User: The target is a C4-type zinc ribbon domain-containing protein from Prosthecobacter sp., possibly just one domain, and the binder is a nanobody.

Target sequence: MKQIANLIEDLGQLNELDTTKRRLEAKSSEFKRLTLEATGVRERLPTAILHHYDLRISRGKRGAAKMSNGTCGGCHLSLPSGQLSELRRDDESLQVCGNCSIFLLPEDPKPQEAPPPAAAEPATKPPRKRKVKAVT

Starting design: QVQLQESGGGLVQAGGSLRLSCAASGSFVVLFYMGWYRQAPGKEREFVAGIDLNGSANYADSVKGRFTISRDNDTVYLQMNSLKPEDTAVYYCAASPDFSTDSAEDMRYWGQGTQVTVSS

Here is the predicted structure of the unmutated complex.
């Protein structure tokens, strides 16, 4: 049995692949490669989810969208207040937007740059050796 | 909040048929699994049938071959044929926002139940 978190991640991956493919020529090798990758992701998703996703795509829309500050990334309207309250109480479920029915994906964490050098010390720092004073 | 409403219960003679329906409302949560449980007086609640989003169904041994579960979006149906007096119970609709394996503890949402009575 597939956990809901894995399903949401796979749906997000499919959405990213399909978004990228929109910018590519259908005959290009990259389009074909992304199509093959998307096929693999689709095999992990329930048919009913794919049906709803694909129906939106066929109408020239996206199949899924991220939320941002209580706003649907697909229709750009504020989510209904009851839906927002429910989402705040339960972040382990998949929901559709109450306004446009697009699948709602969680907001991405902000992109993180590589940690500052303090968190990732230089790889070649020599071992510390104390100078031995010549004491007699 | 998801609300589940059962309908179609009633009184029927042994050997008869009955069709239960359950509709979900009140939320935009995707319900990955829906099913039916039943409870007779003085007994524990027991699994009857369940169905996932793909239409894959599973059944308790006691009803296999006699009951058929089906699903249309967030409405689930239970066609009960060849009913026996031991099928008499309150039937509860249940649903889960995550994948389930027919365990009651995995069901997050429950209906109020509908009485099915099979007379001899």
């Amino acid at each position: 049995m597939k956990q809901i978190a894995n399903l949401i991640e796979d749906l997000g991956q499919l959405n990213e692949l399909d978004t990228t493919k929109r910018r590519l020529e259908a005959k290009s090798s990259e389009f074909k490669r992304l199509t093959l990758e998307a096929t693999g992701v689709r095999e992990r998703l329930p048919t009913a989810i794919l049906h709803h996703y694909d129906l939106r795509i066929s109408r020239g829309k996206r199949g899924a969208a991220k939320m941002s500050n209580g706003t649907c990334g697909g229709c750009h309207l504020s989510l209904p207040s009851g839906q927002l309250s429910e989402l705040r109480r339960d972040d382990e479920s998949l929901q559709v937007c109450g306004n446009c029915s697009i699948f709602l994906l969680p907001e991405d964490p902000k992109p993180q740059e590589a940690p500052p050098p303090a968190a990732a010390e230089p790889a070649t720092k020599p071992p510390r050796k104390r100078k031995v004073k010549a004491v007699t | 909040q998801v609300q589940l409403q059962e309908s179609g219960g009633g009184l029927v003679q042994a050997g008869g048929s009955l069709r239960l329906s359950c509709a979900a409302s009140g939320s935009f949560v995707v319900l990955f699994y829906m099913g039916w449980y039943r409870q007779a007086p003085g007994k524990e609640r027991e699994f009857v049938a369940g169905i996932d989003l793909n239409g894959s169904a599973n059944y308790a041994d006691s009803v296999k071959g006699r009951f058929t579960i089906s699903r249309d979006n967030d409405t689930v149906y239970l066609q009960m044929n060849s009913l026996k007096p031991e099928d008499t119970a309150v039937y509860y609709c249940a649903a889960s926002p995550d994948f389930s394996t027919d365990s009651a503890e995995d069901m997050r949402y429950w209906g109020q139940g509908t009485q099915v009575t099979v007379s001899s």

How does this design sit on the target?

Reply: All structures and binding effects here come from computation, not measurement. Numbering runs sequentially along each chain, with no antibody scheme.

In CDR1, F28 and V30 make backbone hydrogen bonds with target V96 and L94, while F32 rests against target I4, L7, I49 and L94. CDR2 meets the target from P46 to I49, and CDR3 reaches its N-terminus.

User: The first candidate combines L53->F, D98->Y and F99->D. L53 touches target A48 and I49, D98 hydrogen-bonds to target I4's backbone, and F99 covers target K2, Q3, L7 and P46. Is this a poorer binder?

Reply: Yes, it is predicted to be far poorer. The binder shifts. F53 keeps its neighbors, but Y98 turns to target D90 and E92, and D99 only grazes target K2. Replacing a well-packed ring with a charge probably hurts, though the mutations cannot be separated.

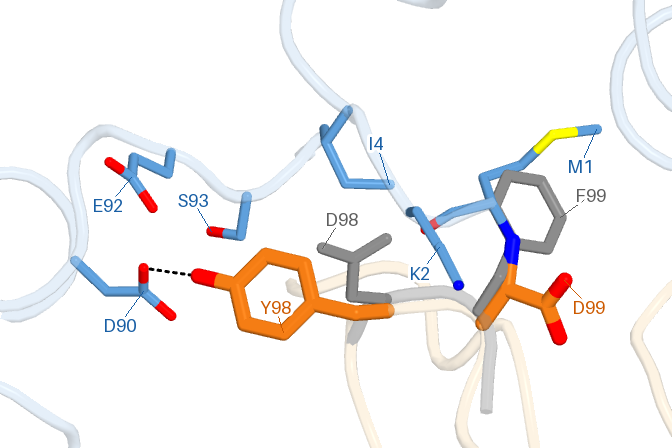
D98->Y and F99->D near target K2, I4, D90 and E92, with the old binder overlaid on the new pose, old side chains gray, new ones orange and target residues blue. Dashes in these pictures mark polar contacts in a single prediction; only those that persist from model to model count as bonds in the text.

User: F28 lies against target Q83, V96 and G98, and Y109 brushes target D90. Which direction does binding move with F28->L and Y109->R?

Reply: Downward, in the prediction. L28 keeps those contacts and R109 forms a salt bridge with target E86. However, the binder moves, and S27 and D98 lose their hydrogen bonds to target E86 and I4, which may outweigh the new bridge.

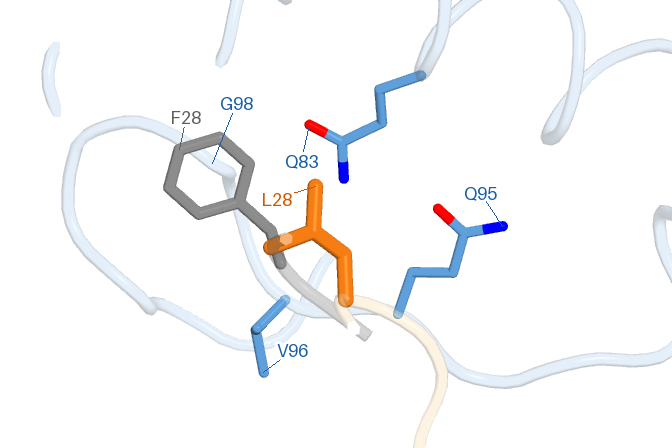
F28->L beside target Q83, V96 and G98.

User: N54 touches target P46 and hydrogen-bonds to the backbone of T47. Suppose N54->D is introduced. What happens?

Reply: Binding is expected to improve. D54 keeps both contacts, packs against target T47 and adds a hydrogen bond to target A48's backbone. A carboxylate plausibly suits the exposed backbone NH groups where this helix begins. This candidate becomes the reference, the design that further mutations build on and are compared with.

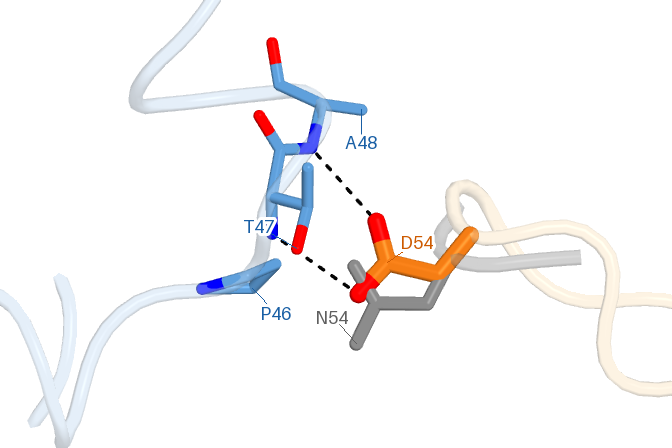
N54->D beside target P46, T47 and A48.

User: V30 packs against target L94, besides pairing with its backbone. Does V30->T make a poorer binder?

Reply: Yes, far poorer by prediction, and no reliable pose emerges. Threonine has nearly valine's shape but swaps a methyl for a hydroxyl, which is probably costly to bury against leucine.

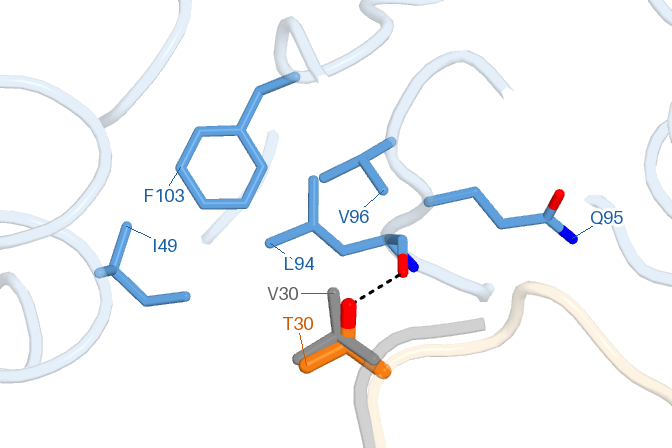
V30->T near target I49, L94 and F103.

User: In the reference, L53 leans on target I49. Which way does L53->R move binding?

Reply: Predicted binding falls. R53 touches target A48 instead, and D54 and D98 lose hydrogen bonds to target T47 and I4, although R108 gains a salt bridge with target D91. A long, charged side chain seems ill suited to this nonpolar patch.

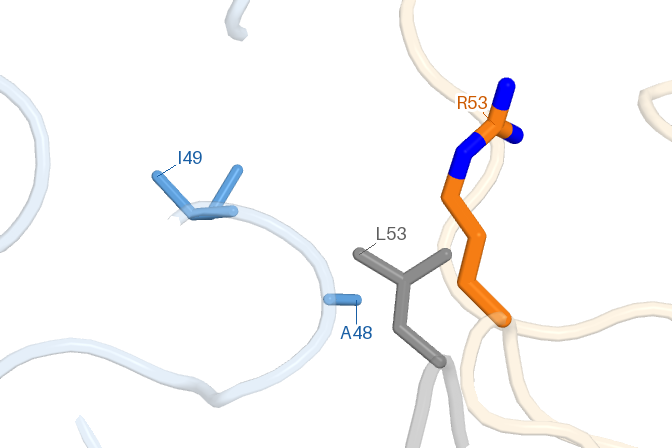
L53->R beside target A48 and I49.

User: Neither Y33 nor A104 touches the target consistently. Suppose Y33->G and A104->E go in together?

Reply: Modelled binding improves, and both mutations join the reference. Neither new residue makes a lasting contact. Elsewhere, F28 trades packing on target V96 for P80, F99 gains target I4, and D98 loses its hydrogen bond. These contacts do not clearly explain the gain.

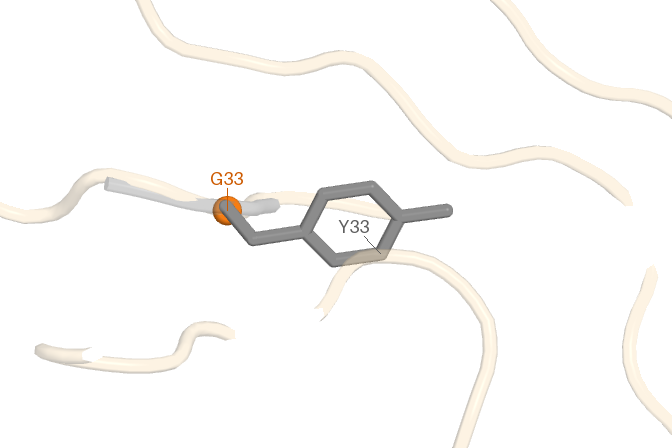
Y33->G, with no target residue close enough to draw.

User: D54 holds target P46, T47 and A48, and D98 rests on target I4. Is a candidate with D54->M and D98->H poorer than the reference?

Reply: Yes, its computed binding is weaker. M54 keeps only target P46, and H98 leaves target I4 to hydrogen-bond with D90. The binder shifts, costing F28 and F32 some contacts. Methionine cannot reproduce aspartate's hydrogen bonds, which may be part of the reason.

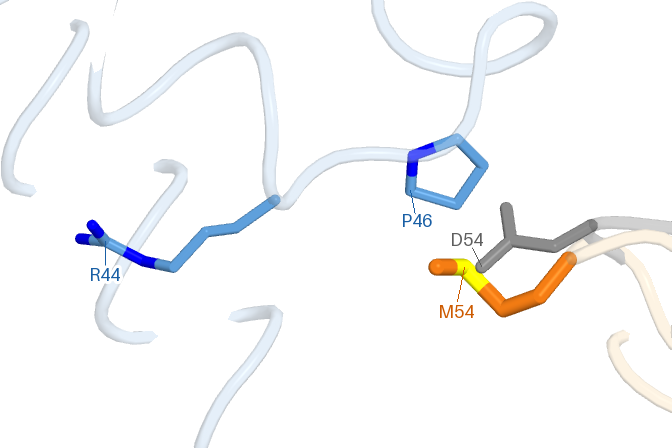
D54->M near target R44 and P46, with the old binder overlaid on the new pose.

User: F28 now packs against target P80, Q83 and G98, while P97 skims target I4 and S93. Where does binding go with F28->Y and P97->Q?

Reply: Sharply downward, the prediction says. Yet Y28 keeps its contacts, and Q97 hydrogen-bonds to target D90 and E92's backbone. The contacts leave the drop unexplained; burying a hydroxyl or losing proline's rigidity could contribute.

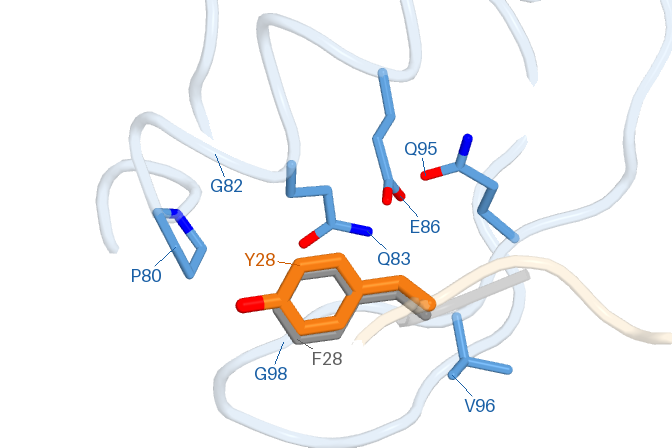
F28->Y beside target P80, Q83, V96 and G98.

User: S100 has no lasting contact with the target. What would S100->P do?

Reply: Binding is expected to weaken greatly, and the binder cannot be placed with confidence. Proline restricts the backbone and removes its NH, so it may distort the loop that presents F99.

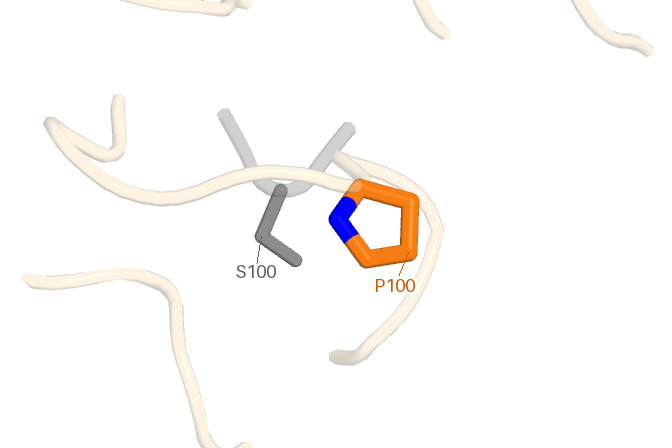
S100->P overlaid on the reference pose, with no target residue close enough to draw.

User: D98 touches target I4, and F99 touches target Q3, I4 and L7. Do D98->W and F99->V give a poorer binder?

Reply: Yes, a much poorer one in the model. The binder repositions, with W98 against target M1 and I4 and V99 out of steady contact. Valine is probably too short to replace the ring, though tryptophan's bulk may share the blame.

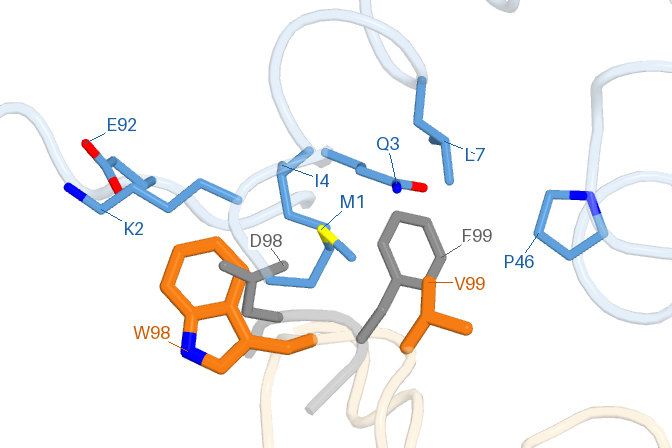
F99->V and D98->W near target M1, Q3, I4 and L7.

User: Again D54 holds target P46 to A48, and D98 meets target I4. Which way does binding move with D54->G and D98->T?

Reply: It is predicted to drop. G54 loses its hold on the target, and T98 hardly reaches target I4. Both positions give up contacts, so either could be responsible.

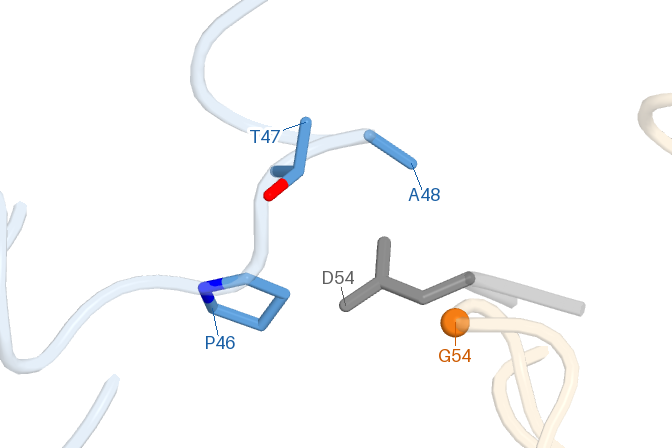
D54->G near target P46, T47 and A48.

User: F32 contacts target I4, L7, I49 and L94, L53 contacts target A48 and I49, and S103 has no steady partner. Suppose F32->L, L53->I and S103->R are introduced?

Reply: Predicted binding improves, and all three enter the reference. L32 keeps target I4 and L7, I53 adds target P46, and R103 still has no partner. D54 gives up its hydrogen bonds to target T47 and A48, but it and D52 now form salt bridges with target K2, and P97 settles against target S93. Repacking may allow this charge pairing, though no single mutation can be credited.

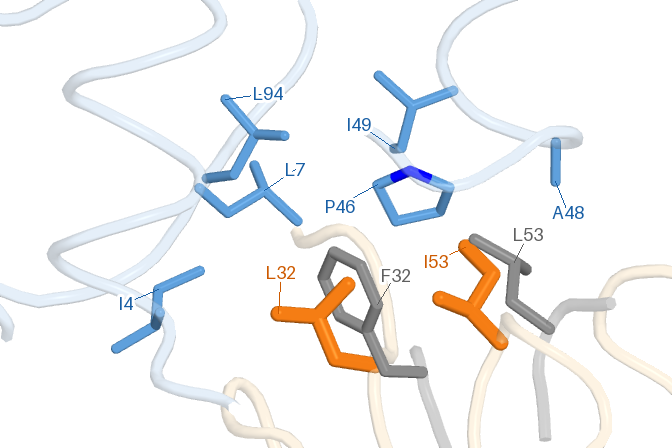
F32->L and L53->I among target I4, L7, P46, A48 and I49.

User: With P97 against target S93, is the P97->V candidate a poorer binder?

Reply: Yes, it is predicted to be poorer. V97 still touches target S93, but D98 loses the hydrogen bond to target I4 that it has regained in the reference. Proline probably helps shape CDR3, which would also fit the earlier result with glutamine.

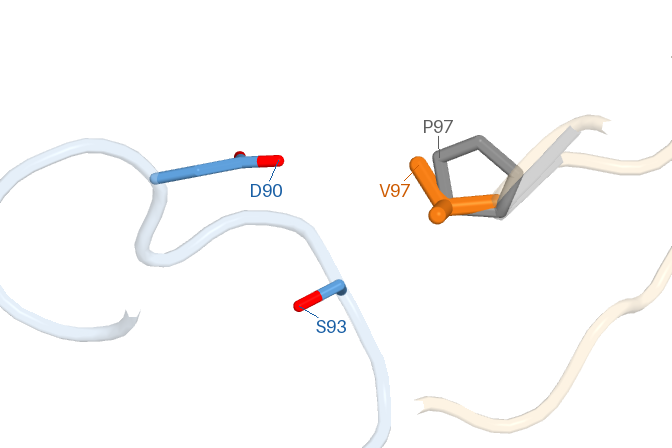
P97->V near target D90 and S93, with the old binder overlaid on the new pose.

User: R108 now only brushes target E86. Which direction does binding take with R108->K?

Reply: Computed binding stays about level, so the reference keeps R108. K108 merely grazes target R89. Swapping one positive side chain for another probably matters little at the edge of the interface.

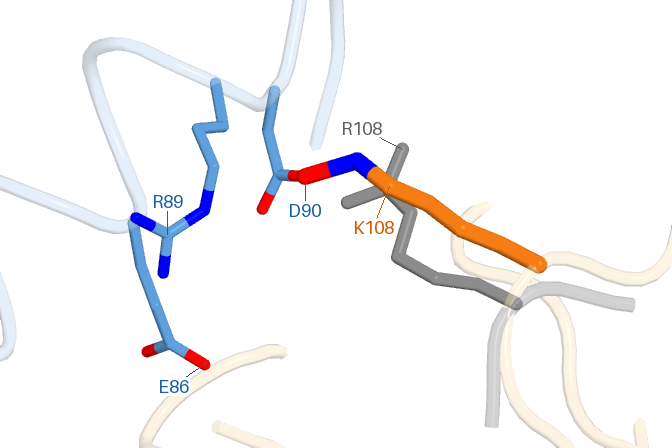
R108->K near target E86, R89 and D90.

User: D54 pairs with target K2 and touches P46, R108 brushes target E86, and Y109 hydrogen-bonds to that same glutamate. Suppose D54->V, R108->M and Y109->R are combined?

Reply: Binding is expected to weaken. V54 touches target K2 and P46 but cannot form a salt bridge, M108 remains marginal, and R109 sits near the like charge of target R89. P97, D98 and F99 also lose contacts. Less favorable charge pairing is a plausible cause.

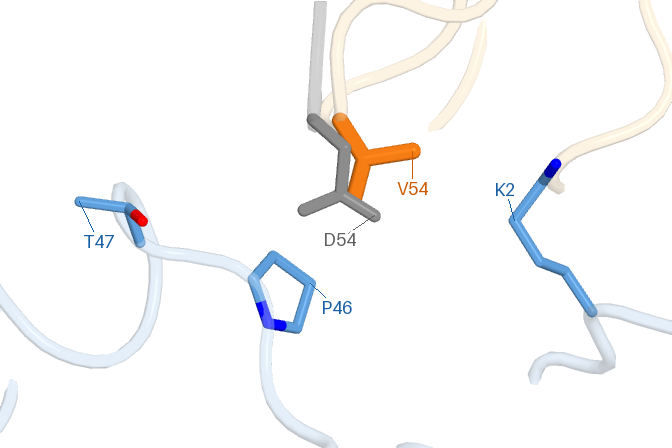
D54->V beside target K2, P46 and T47.

User: Which design comes out best, and what does this target want?

Reply: The best carries F32->L, Y33->G, L53->I, N54->D, S103->R and A104->E. It is predicted to bind far better than the start, with a confidently modelled interface.

Final design: QVQLQESGGGLVQAGGSLRLSCAASGSFVVLLGMGWYRQAPGKEREFVAGIDIDGSANYADSVKGRFTISRDNDTVYLQMNSLKPEDTAVYYCAASPDFSTDREEDMRYWGQGTQVTVSS

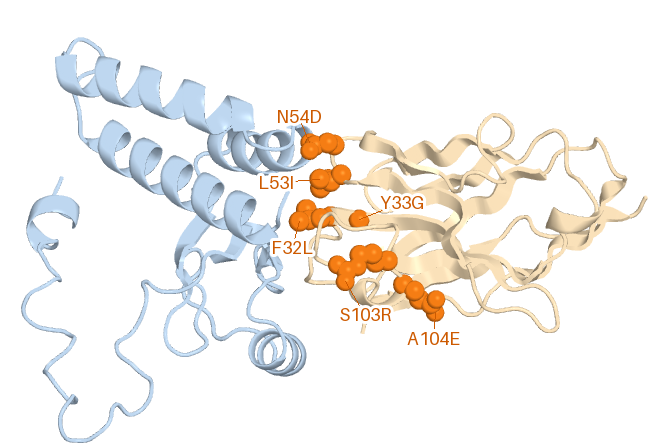
The final complex, with the target pale blue, the binder pale orange and side chains that differ from the start as orange spheres.

The predictions favor a CDR1 that pairs with the backbone of target L94 and V96, with phenylalanine at binder position 28 and nonpolar valine at 30 against target L94 and F103. They favor hydrophobic side chains at binder positions 32 and 53, facing target I4 and L7 and target P46, A48 and I49 respectively, and aspartates at 52 and 54 beside target K2. In CDR3, they favor P97 for loop shape, D98 at target I4, the F99 ring across the target's N-terminal residues and P46, and Y109 bonding to target E86.

On single mutations, the predictions argue against threonine at binder position 30, arginine at 53, valine at 97 and proline at 100. Less certainly, since the evidence comes from combinations, they discourage shrinking F99, replacing D54 or D98, and putting arginine at 109.